# Side-chain changes in a nanobody against fluorescence recovery protein

A tryptophan on a helix of fluorescence recovery protein marks this site, which mixes nonpolar and charged side chains.

Target sequence: MDVQQVETGNEGIENGWSLEEQAIARKVFDLAYEREIAGLMRWVNEQAGSITQVDDMWRLHDFLSAKRHDLDGKYDFRYPFLVMVFAQLVKEDWLKIPELEGLDPSKRAKISALSKM

Starting nanobody: EVQLVESGGGLVQPGGSLTLSCAASGSIIYPNGDAWYRQAPGKKRELVAGINFFGNTNYMDSVKGRFTISRDNAKNSVYLQMNSLRAEDTAVYYCAAKYVTASEGDKDYWGQGTLVTVSS

Co-folded model of the target and the binder:
């Protein structure tokens, strides 16, 4: 096993996120994504069961096209944006504030406040 | 958190009309459908009218032709137009919505109810 040979800013604190906070951030980010994808799949299956005409299919396609773009933009794992990302995920109930335990209290307070805007 | 608030209930004579409104607040990410239910004293809650994601509607037999469900997506509101009201329509009316959430599955959201009394 390597002894500690390299320490760089990219492996350490990133934009005010400690190594511990980076691990928590990755974990809860992935958890929220998994939850939303599972929800989206349930939603699609339910709507598919209600299709009665071809225009329903096109409406479903349009919704999914827009949602894919929303998801691609919303799930943005870049440290300068993560407070806003988590605030949105809390607002949408894909994450709960207690799941952010381990983040600096000031970050958790900011996420909580922004999720209510 | 989604909250539903009904309005428009009241006392009306037989043959009269009322419009019920239900306003939703909060983030609605995966809308699944909206419905109106009613519950008369001593009876089970029953589905009156529904409208799905695609805008397709359904009605219980006893209200067909008299009640109309509609939705205004811009206002996050659903409506029930009730015409030719009868004494048997007397009930507390509830709006309900189903939205997909993360918290452990889909959630049914219910308003607090609005009383409709049809009486001479």
């Amino acid at each position: 096993m390597d002894v500690q040979q390299v320490e760089t800013g990219n492996e350490g604190i990133e934009n005010g996120w400690s190594l511990e906070e980076q691990a928590i951030a990755r974990k809860v980010f992935d958890l929220a994504y998994e939850r939303e994808i599972a929800g989206l799949m349930r939603w699609v299956n339910e709507q598919a069961g209600s299709i009665t005409q071809v225009d329903d299919m096109w409406r479903l396609h349009d919704f999914l096209s827009a949602k894919r773009h929303d998801l691609d933009g919303k799930y943005d794992f870049r440290y300068p944006f993560l407070v806003m990302v988590f605030a949105q995920l809390v607002k949408e109930d894909w994450l709960k504030i207690p799941e952010l335990e381990g983040l600096d209290p000031s970050k958790r307070a900011k996420i909580s406040a922004l999720s209510k805007m | 958190e989604v909250q539903l608030v009904e309005s428009g209930g009241g006392l009306v004579q037989p043959g009269g009309s009322l419009t019920l409104s239900c306003a939703a607040s909060g983030s609605i990410i995966y809308p699944n459908g909206d419905a109106w239910y009613r519950q008369a004293p001593g009876k089970k809650r029953e589905l009156v009218a529904g409208i799905n994601f695609f805008g397709n509607t359904n009605y219980m037999d006893s209200v067909k032709g008299r009640f109309t469900i509609s939705r205004d997506n811009a206002k996050n509101s659903v409506y029930l137009q009730m015409n030719s009201l009868r004494a048997e329509d007397t009930a507390v009316y509830y709006c309900a919505a189903k939205y997909v959430t993360a918290s452990e599955g889909d959630k049914d959201y219910w308003g607090q109810g609005t009383l409709v009394t049809v009486s001479s």

That tryptophan, the target's Trp43, meets all three binding loops of the nanobody (CDR1, CDR2 and CDR3). Every structure here, and every gain, loss or tie, is computed rather than measured. Each mutant is made from and compared with the reference, the best nanobody so far.

## 1. Position 54

Glutamate in place of Phe54 is predicted to diminish binding greatly. This CDR2 ring lies against the target's Gln47, Ser50, Ile51, Asp56, Arg59 and Leu60. The mutant has no reliable placement, plausibly because a carboxylate suits neither the nonpolar surface nor the nearby aspartate.

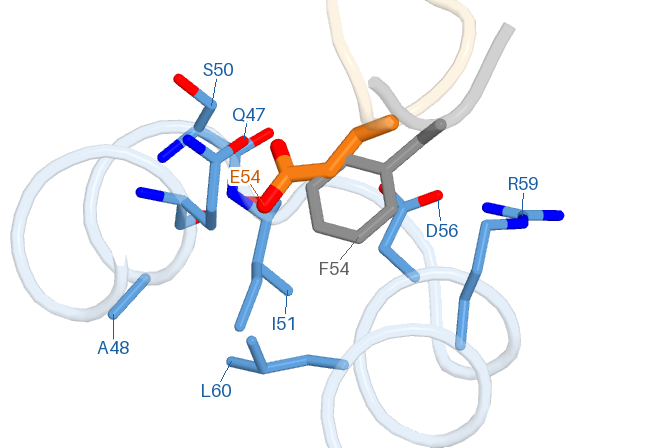
Glutamate (orange) in place of Phe54 (gray), with target residues including Ile51, Asp56 and Leu60 in blue. In every panel, a dashed line is a polar contact in that particular model; the text goes by what most predictions agree on, which may be fewer bonds.

## 2. Positions 30, 53 and 100

With serine in place of Tyr30, methionine in place of Phe53 and phenylalanine in place of Val100, predicted affinity falls sharply. All three original residues, one per loop, touch the target's Trp43. Losing two rings may explain why no convincing complex forms, but no change is isolated.

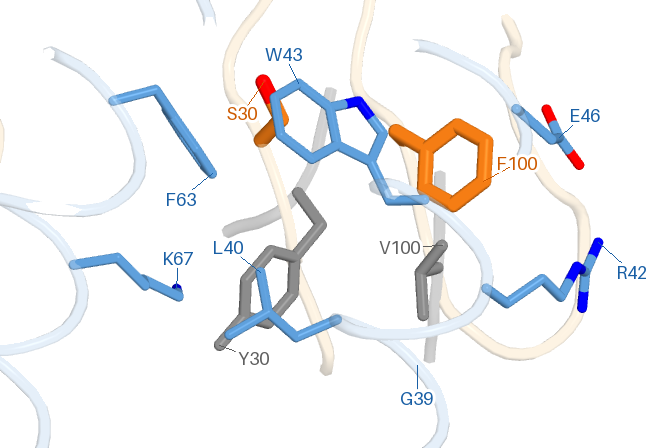
Serine in place of Tyr30 and phenylalanine in place of Val100, near target Trp43 and Phe63.

## 3. Positions 53, 102 and 106

Isoleucine in place of both Phe53 and Ala102, with threonine in place of Asp106, ranks far lower. In the reference, Phe53 meets target Trp43 and Phe63, while CDR3's Ala102 and Asp106 adjoin target Trp94 and Glu46, respectively. The mutant's placement is too uncertain to reveal the cause.

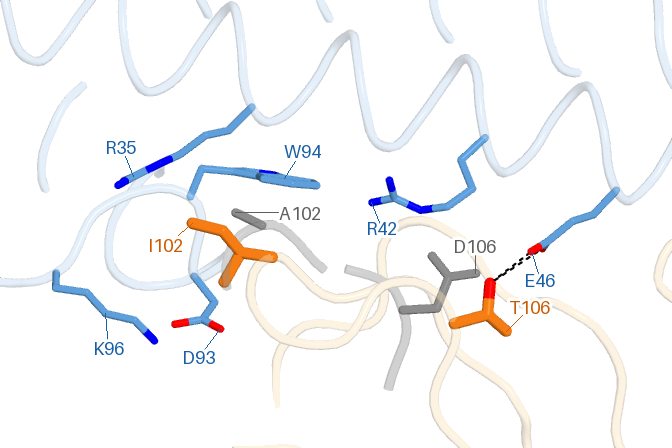
Isoleucine in place of Ala102 and threonine in place of Asp106, near target Glu46 and Trp94.

## 4. Positions 29 and 30

Proline in place of Ile29 and tryptophan in place of Tyr30, both in CDR1, are together expected to hurt. Proline loses the contact with target Glu92. Tryptophan keeps tyrosine's neighbors and adds target Gly39, but lacks its hydrogen bond to target Glu36. Either change could be responsible.

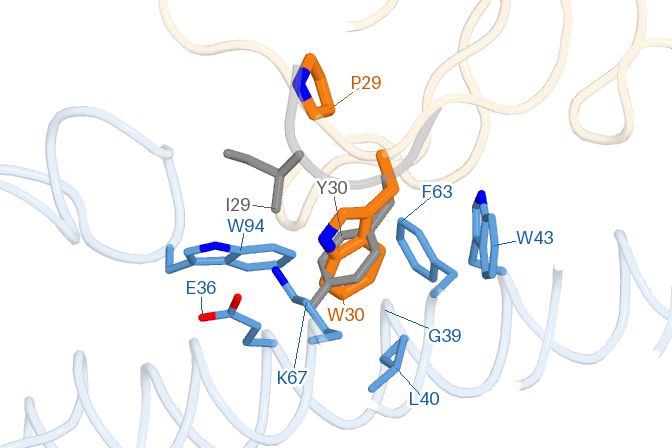
Proline in place of Ile29 and tryptophan in place of Tyr30, near target Glu36, Trp43 and Lys67.

## 5. Position 106

Serine in place of Asp106 leaves predicted affinity about level, and the reference stands. A negative charge beside the target's Glu46 gives way to a hydrogen bond with it, a chemically sensible exchange that brings no evident benefit.

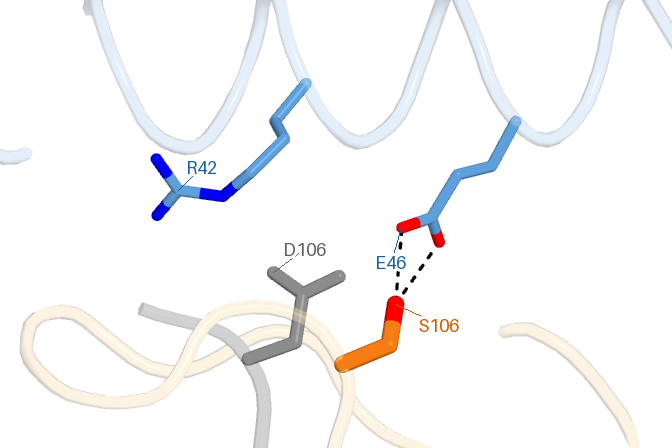
Serine in place of Asp106, near target Arg42 and Glu46.

## 6. Positions 31, 34 and 106

Valine in place of Pro31, glutamate in place of Asp34 and serine in place of Asp106 are together predicted to boost binding, and this mutant becomes the reference. In CDR1, Val31 keeps a backbone hydrogen bond to target Trp43, and position 34 still has no lasting partner. Ser106 only grazes target Glu46.

The binder's Ala102 gains contact with target Asp93, while its Ile29 and Tyr30 lose target Glu92 and Glu36, respectively. These shifts do not clearly explain the gain.

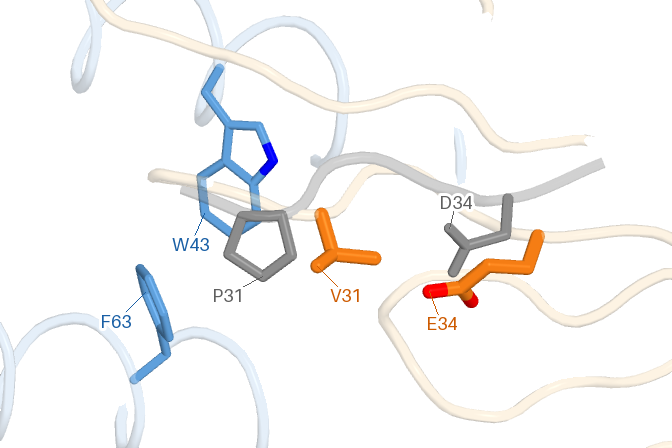
Valine in place of Pro31 and glutamate in place of Asp34, with target Trp43 and Phe63.

## 7. Positions 53 and 54

Arginine in place of Phe53, with valine in place of Phe54, is expected to reduce affinity severely. The two rings cover a patch including the target's Trp43, Ile51, Leu60 and Phe63. A charge and a smaller side chain probably fit it poorly, and no dependable arrangement emerges.

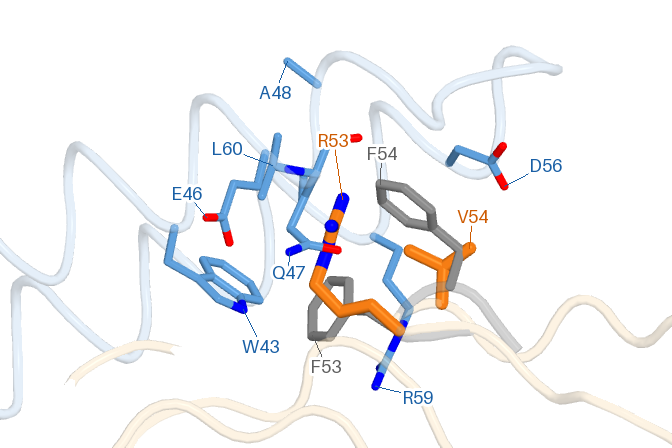
Arginine in place of Phe53 and valine in place of Phe54, overlaid on the reference pose near target Trp43 and Leu60.

## 8. Position 102

Serine in place of Ala102 ranks about the same and is not kept. It retains contact with target Asp93 and Trp94 and adds a hydrogen bond to the backbone of target Glu92. Elsewhere, binder Phe54 loses target Arg59, perhaps offsetting that bond.

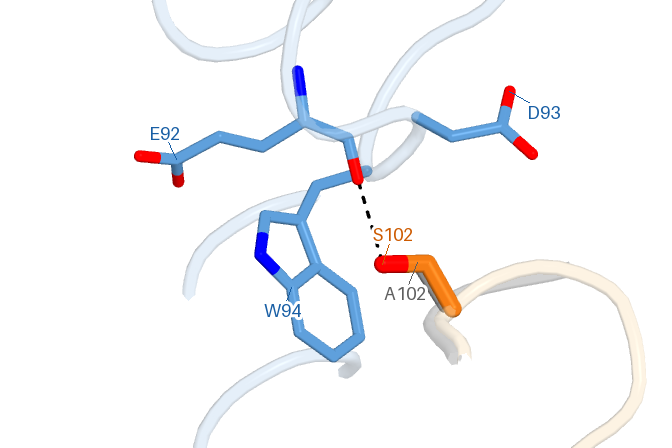
Serine in place of Ala102, beside target Glu92, Asp93 and Trp94.

## 9. Position 54

With lysine in place of Phe54, predicted affinity falls steeply. The nanobody cannot be positioned with confidence, suggesting that a flexible, charged chain poorly replaces a ring against the target's Ile51 and Leu60.

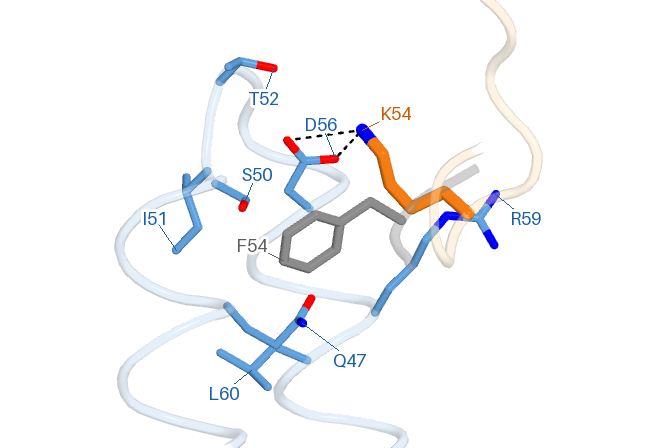
Lysine in place of Phe54, near target Ile51, Asp56 and Leu60.

## 10. Position 54

Histidine in place of Phe54 is predicted to diminish binding. It forms hydrogen bonds to target Ser50 and the backbone of target Gln47, but gives up the target's Ile51, Arg59 and Leu60. Although binder Phe53 picks up that leucine, the polar bonds apparently do not repay the lost packing.

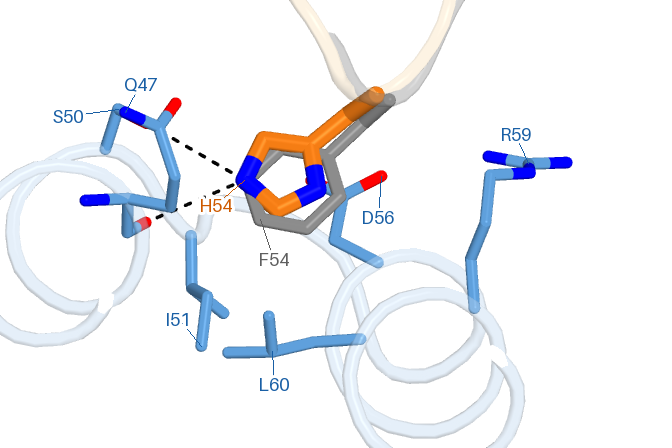
Histidine in place of Phe54, near target Gln47, Ser50 and Asp56.

## 11. Position 100

Tyrosine in place of Val100 is expected to enhance affinity and is carried forward. In the reference, this CDR3 valine only brushes target Trp43, whereas the ring rests against both it and target Gly39, probably filling spare space.

The hydrogen bond to target Trp43 passes from binder Val31 to Asn32, and the one to target Glu46 from binder Asn32 to Ser106. Binder Ile29 also regains target Glu92.

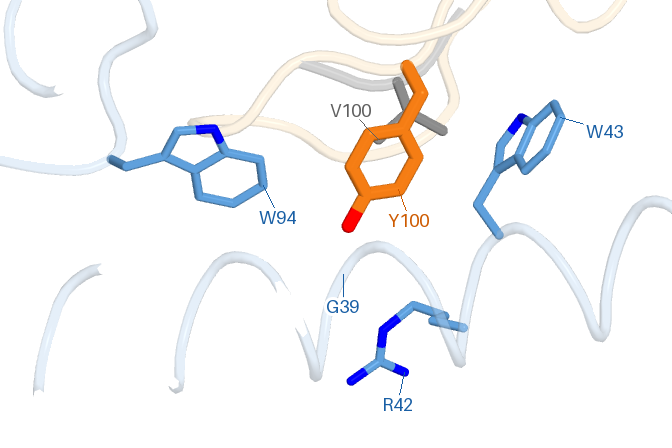
Tyrosine in place of Val100, near target Gly39 and Trp43.

## 12. Position 34

Aspartate in place of Glu34 leaves predicted binding essentially unchanged, so glutamate stays. Neither engages the target steadily. Since Ser106 alone is also neutral, Val31 may account for the gain in mutant 6, though it is never tested alone.

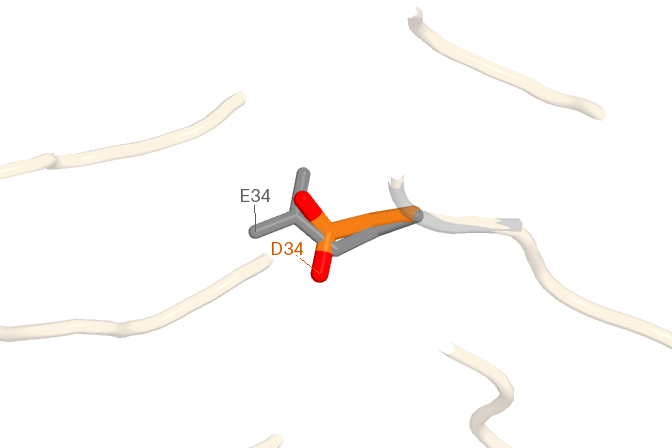
Aspartate in place of Glu34, with no target residue near enough to show.

## 13. Positions 29, 53 and 103

The mutant with tryptophan in place of Ile29, arginine in place of Phe53 and phenylalanine in place of Ser103 ranks far lower. It has no trustworthy pose. In the reference, Ile29 and Ser103 border the target's loop around Asp93, and Phe53 meets target Trp43, Gln47 and Phe63. Arginine, shared with mutant 7, is a plausible but unproven cause.

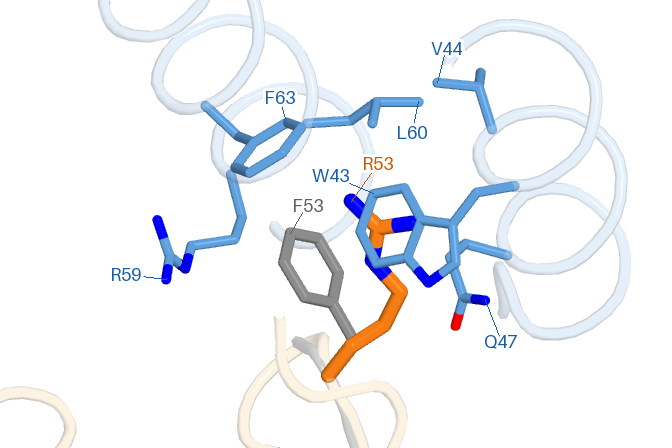
Arginine in place of Phe53, overlaid on the reference pose near target Trp43 and Phe63.

## 14. Position 54

Lysine in place of Phe54, now alongside Tyr100, is again expected to hurt badly. This time it forms a salt bridge with target Asp56, but loses the target's Gln47, Ser50 and Ile51. Binder Asn56 also loses its hydrogen bond to target Gln53. Charge pairing seems a poor substitute for the ring's broad contact.

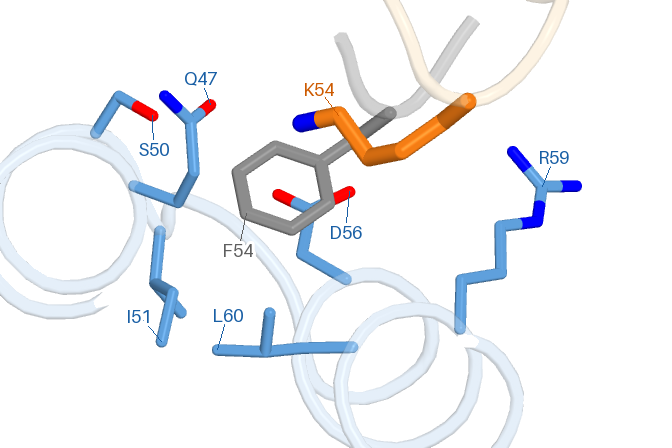
Lysine in place of Phe54, beside target Asp56 and Arg59.

## 15. Position 32

Methionine in place of Asn32 is predicted to diminish binding strongly. It lies against target Trp43 and Glu46 but lacks the amide's hydrogen bond to that tryptophan, which bonds to binder Val31's backbone instead. The binder's Ser27, Ile29 and Tyr30 lose contacts too, suggesting that the longer chain unsettles CDR1.

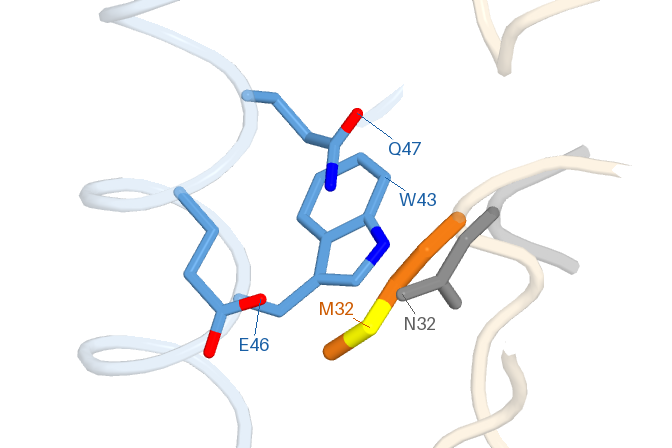
Methionine in place of Asn32, near target Trp43, Glu46 and Gln47.

## 16. Positions 29 and 100

With threonine in place of Ile29 and phenylalanine in place of Tyr100, predicted affinity rises, and both changes enter the reference. Phe100 still covers target Gly39 and Trp43, so the hydroxyl appears dispensable. Thr29 loses target Glu92 and only skims target Trp94, while binder Ser27 loses a hydrogen bond to the backbone of target Lys91. The contacts leave the gain unexplained.

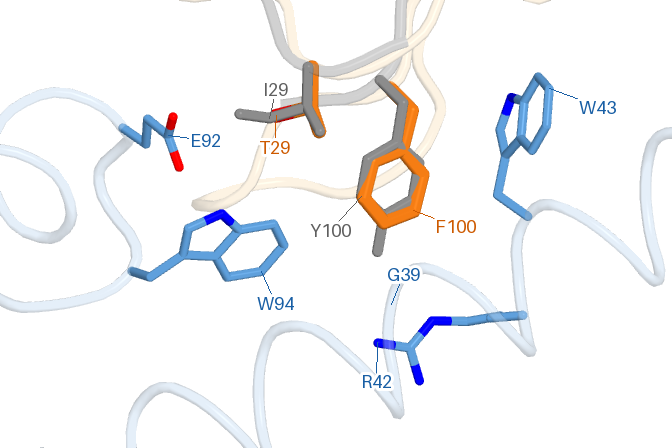
Threonine in place of Ile29 and phenylalanine in place of Tyr100, near target Gly39, Trp43 and Trp94.

## 17. Positions 29, 53 and 54

Valine in place of Thr29, isoleucine in place of Phe53 and tyrosine in place of Phe54 are together expected to reduce affinity greatly. Val29 meets target Trp94, and Tyr54 adds hydrogen bonds to target Gln47 and Arg59, but Ile53 no longer reaches target Phe63. That lost contact, or the cost of accommodating a hydroxyl, may outweigh the additions.

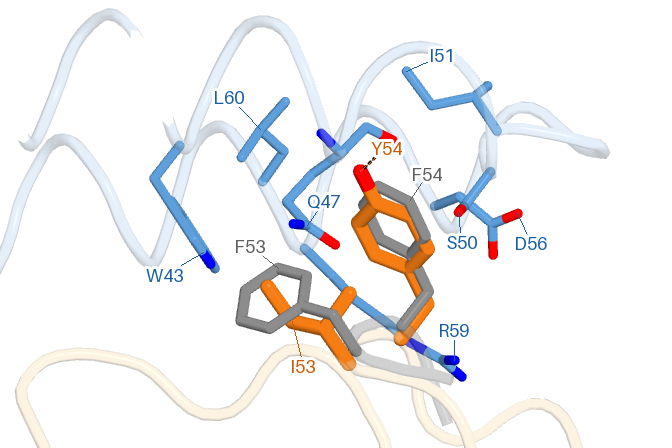
Isoleucine in place of Phe53 and tyrosine in place of Phe54, near target Trp43, Gln47 and Arg59.

## 18. Positions 30, 32 and 103

Combining arginine in place of Tyr30, threonine in place of Asn32 and phenylalanine in place of Ser103 ranks far lower. Arg30 brings positive charge beside target Lys67, formerly tyrosine's hydrogen-bond partner, and Thr32 loses the bond to target Trp43. Phe103 gains packing against target Arg35, Asp93 and Lys96, apparently without compensating.

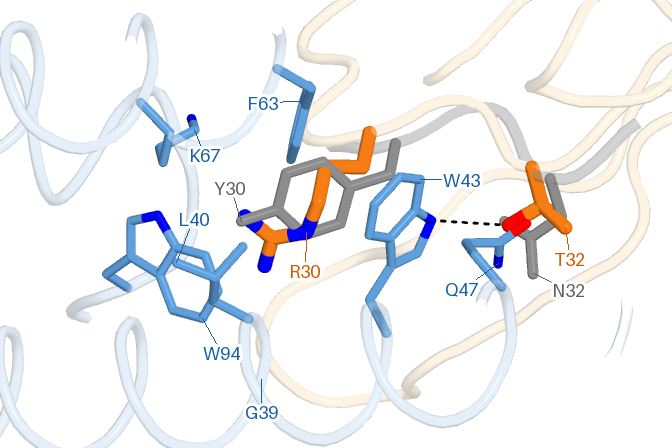
Arginine in place of Tyr30 and threonine in place of Asn32, near target Trp43, Phe63 and Lys67.

## The resulting design

Mutant 16 is the best overall, ranking far higher than the start, with a confidently predicted interface. It carries Thr29, Val31, Glu34, Phe100 and Ser106.

Final nanobody: EVQLVESGGGLVQPGGSLTLSCAASGSITYVNGEAWYRQAPGKKRELVAGINFFGNTNYMDSVKGRFTISRDNAKNSVYLQMNSLRAEDTAVYYCAAKYFTASEGSKDYWGQGTLVTVSS

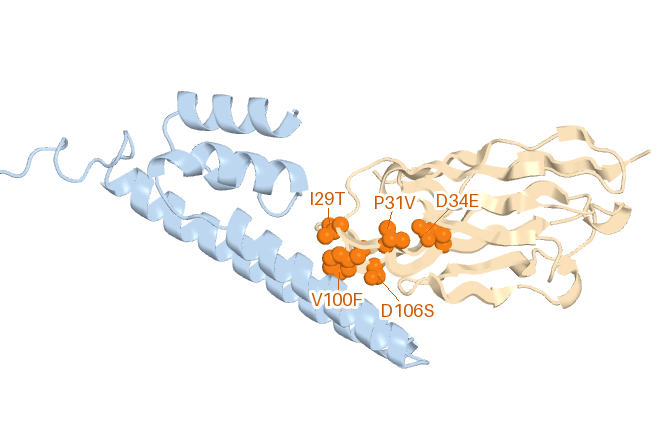
The final complex, with the target pale blue, the nanobody pale orange and side chains that differ from the start as orange spheres.

## What the target wants

The predictions favor aromatic rings around the target's Trp43: binder Tyr30, which also hydrogen-bonds to target Lys67; Phe53, which reaches target Phe63; and phenylalanine or tyrosine at position 100, over target Gly39. The evidence for positions 30 and 53 comes only from combined changes. Single changes support binder Phe54 against target Ile51 and its neighbors, and the compact amide of binder Asn32 bonded to target Trp43.

Around this core, binder Asn56 bonds to target Gln53 and Asp56, and binder positions 34, 102 and 106 tolerate the modest changes tried singly. The predictions disfavor charged or polar replacements for Phe54, methionine at position 32, and combinations that remove the ring at 30 or 53. Where a new hydrogen bond or salt bridge comes at the expense of ring packing, they favor keeping the packing.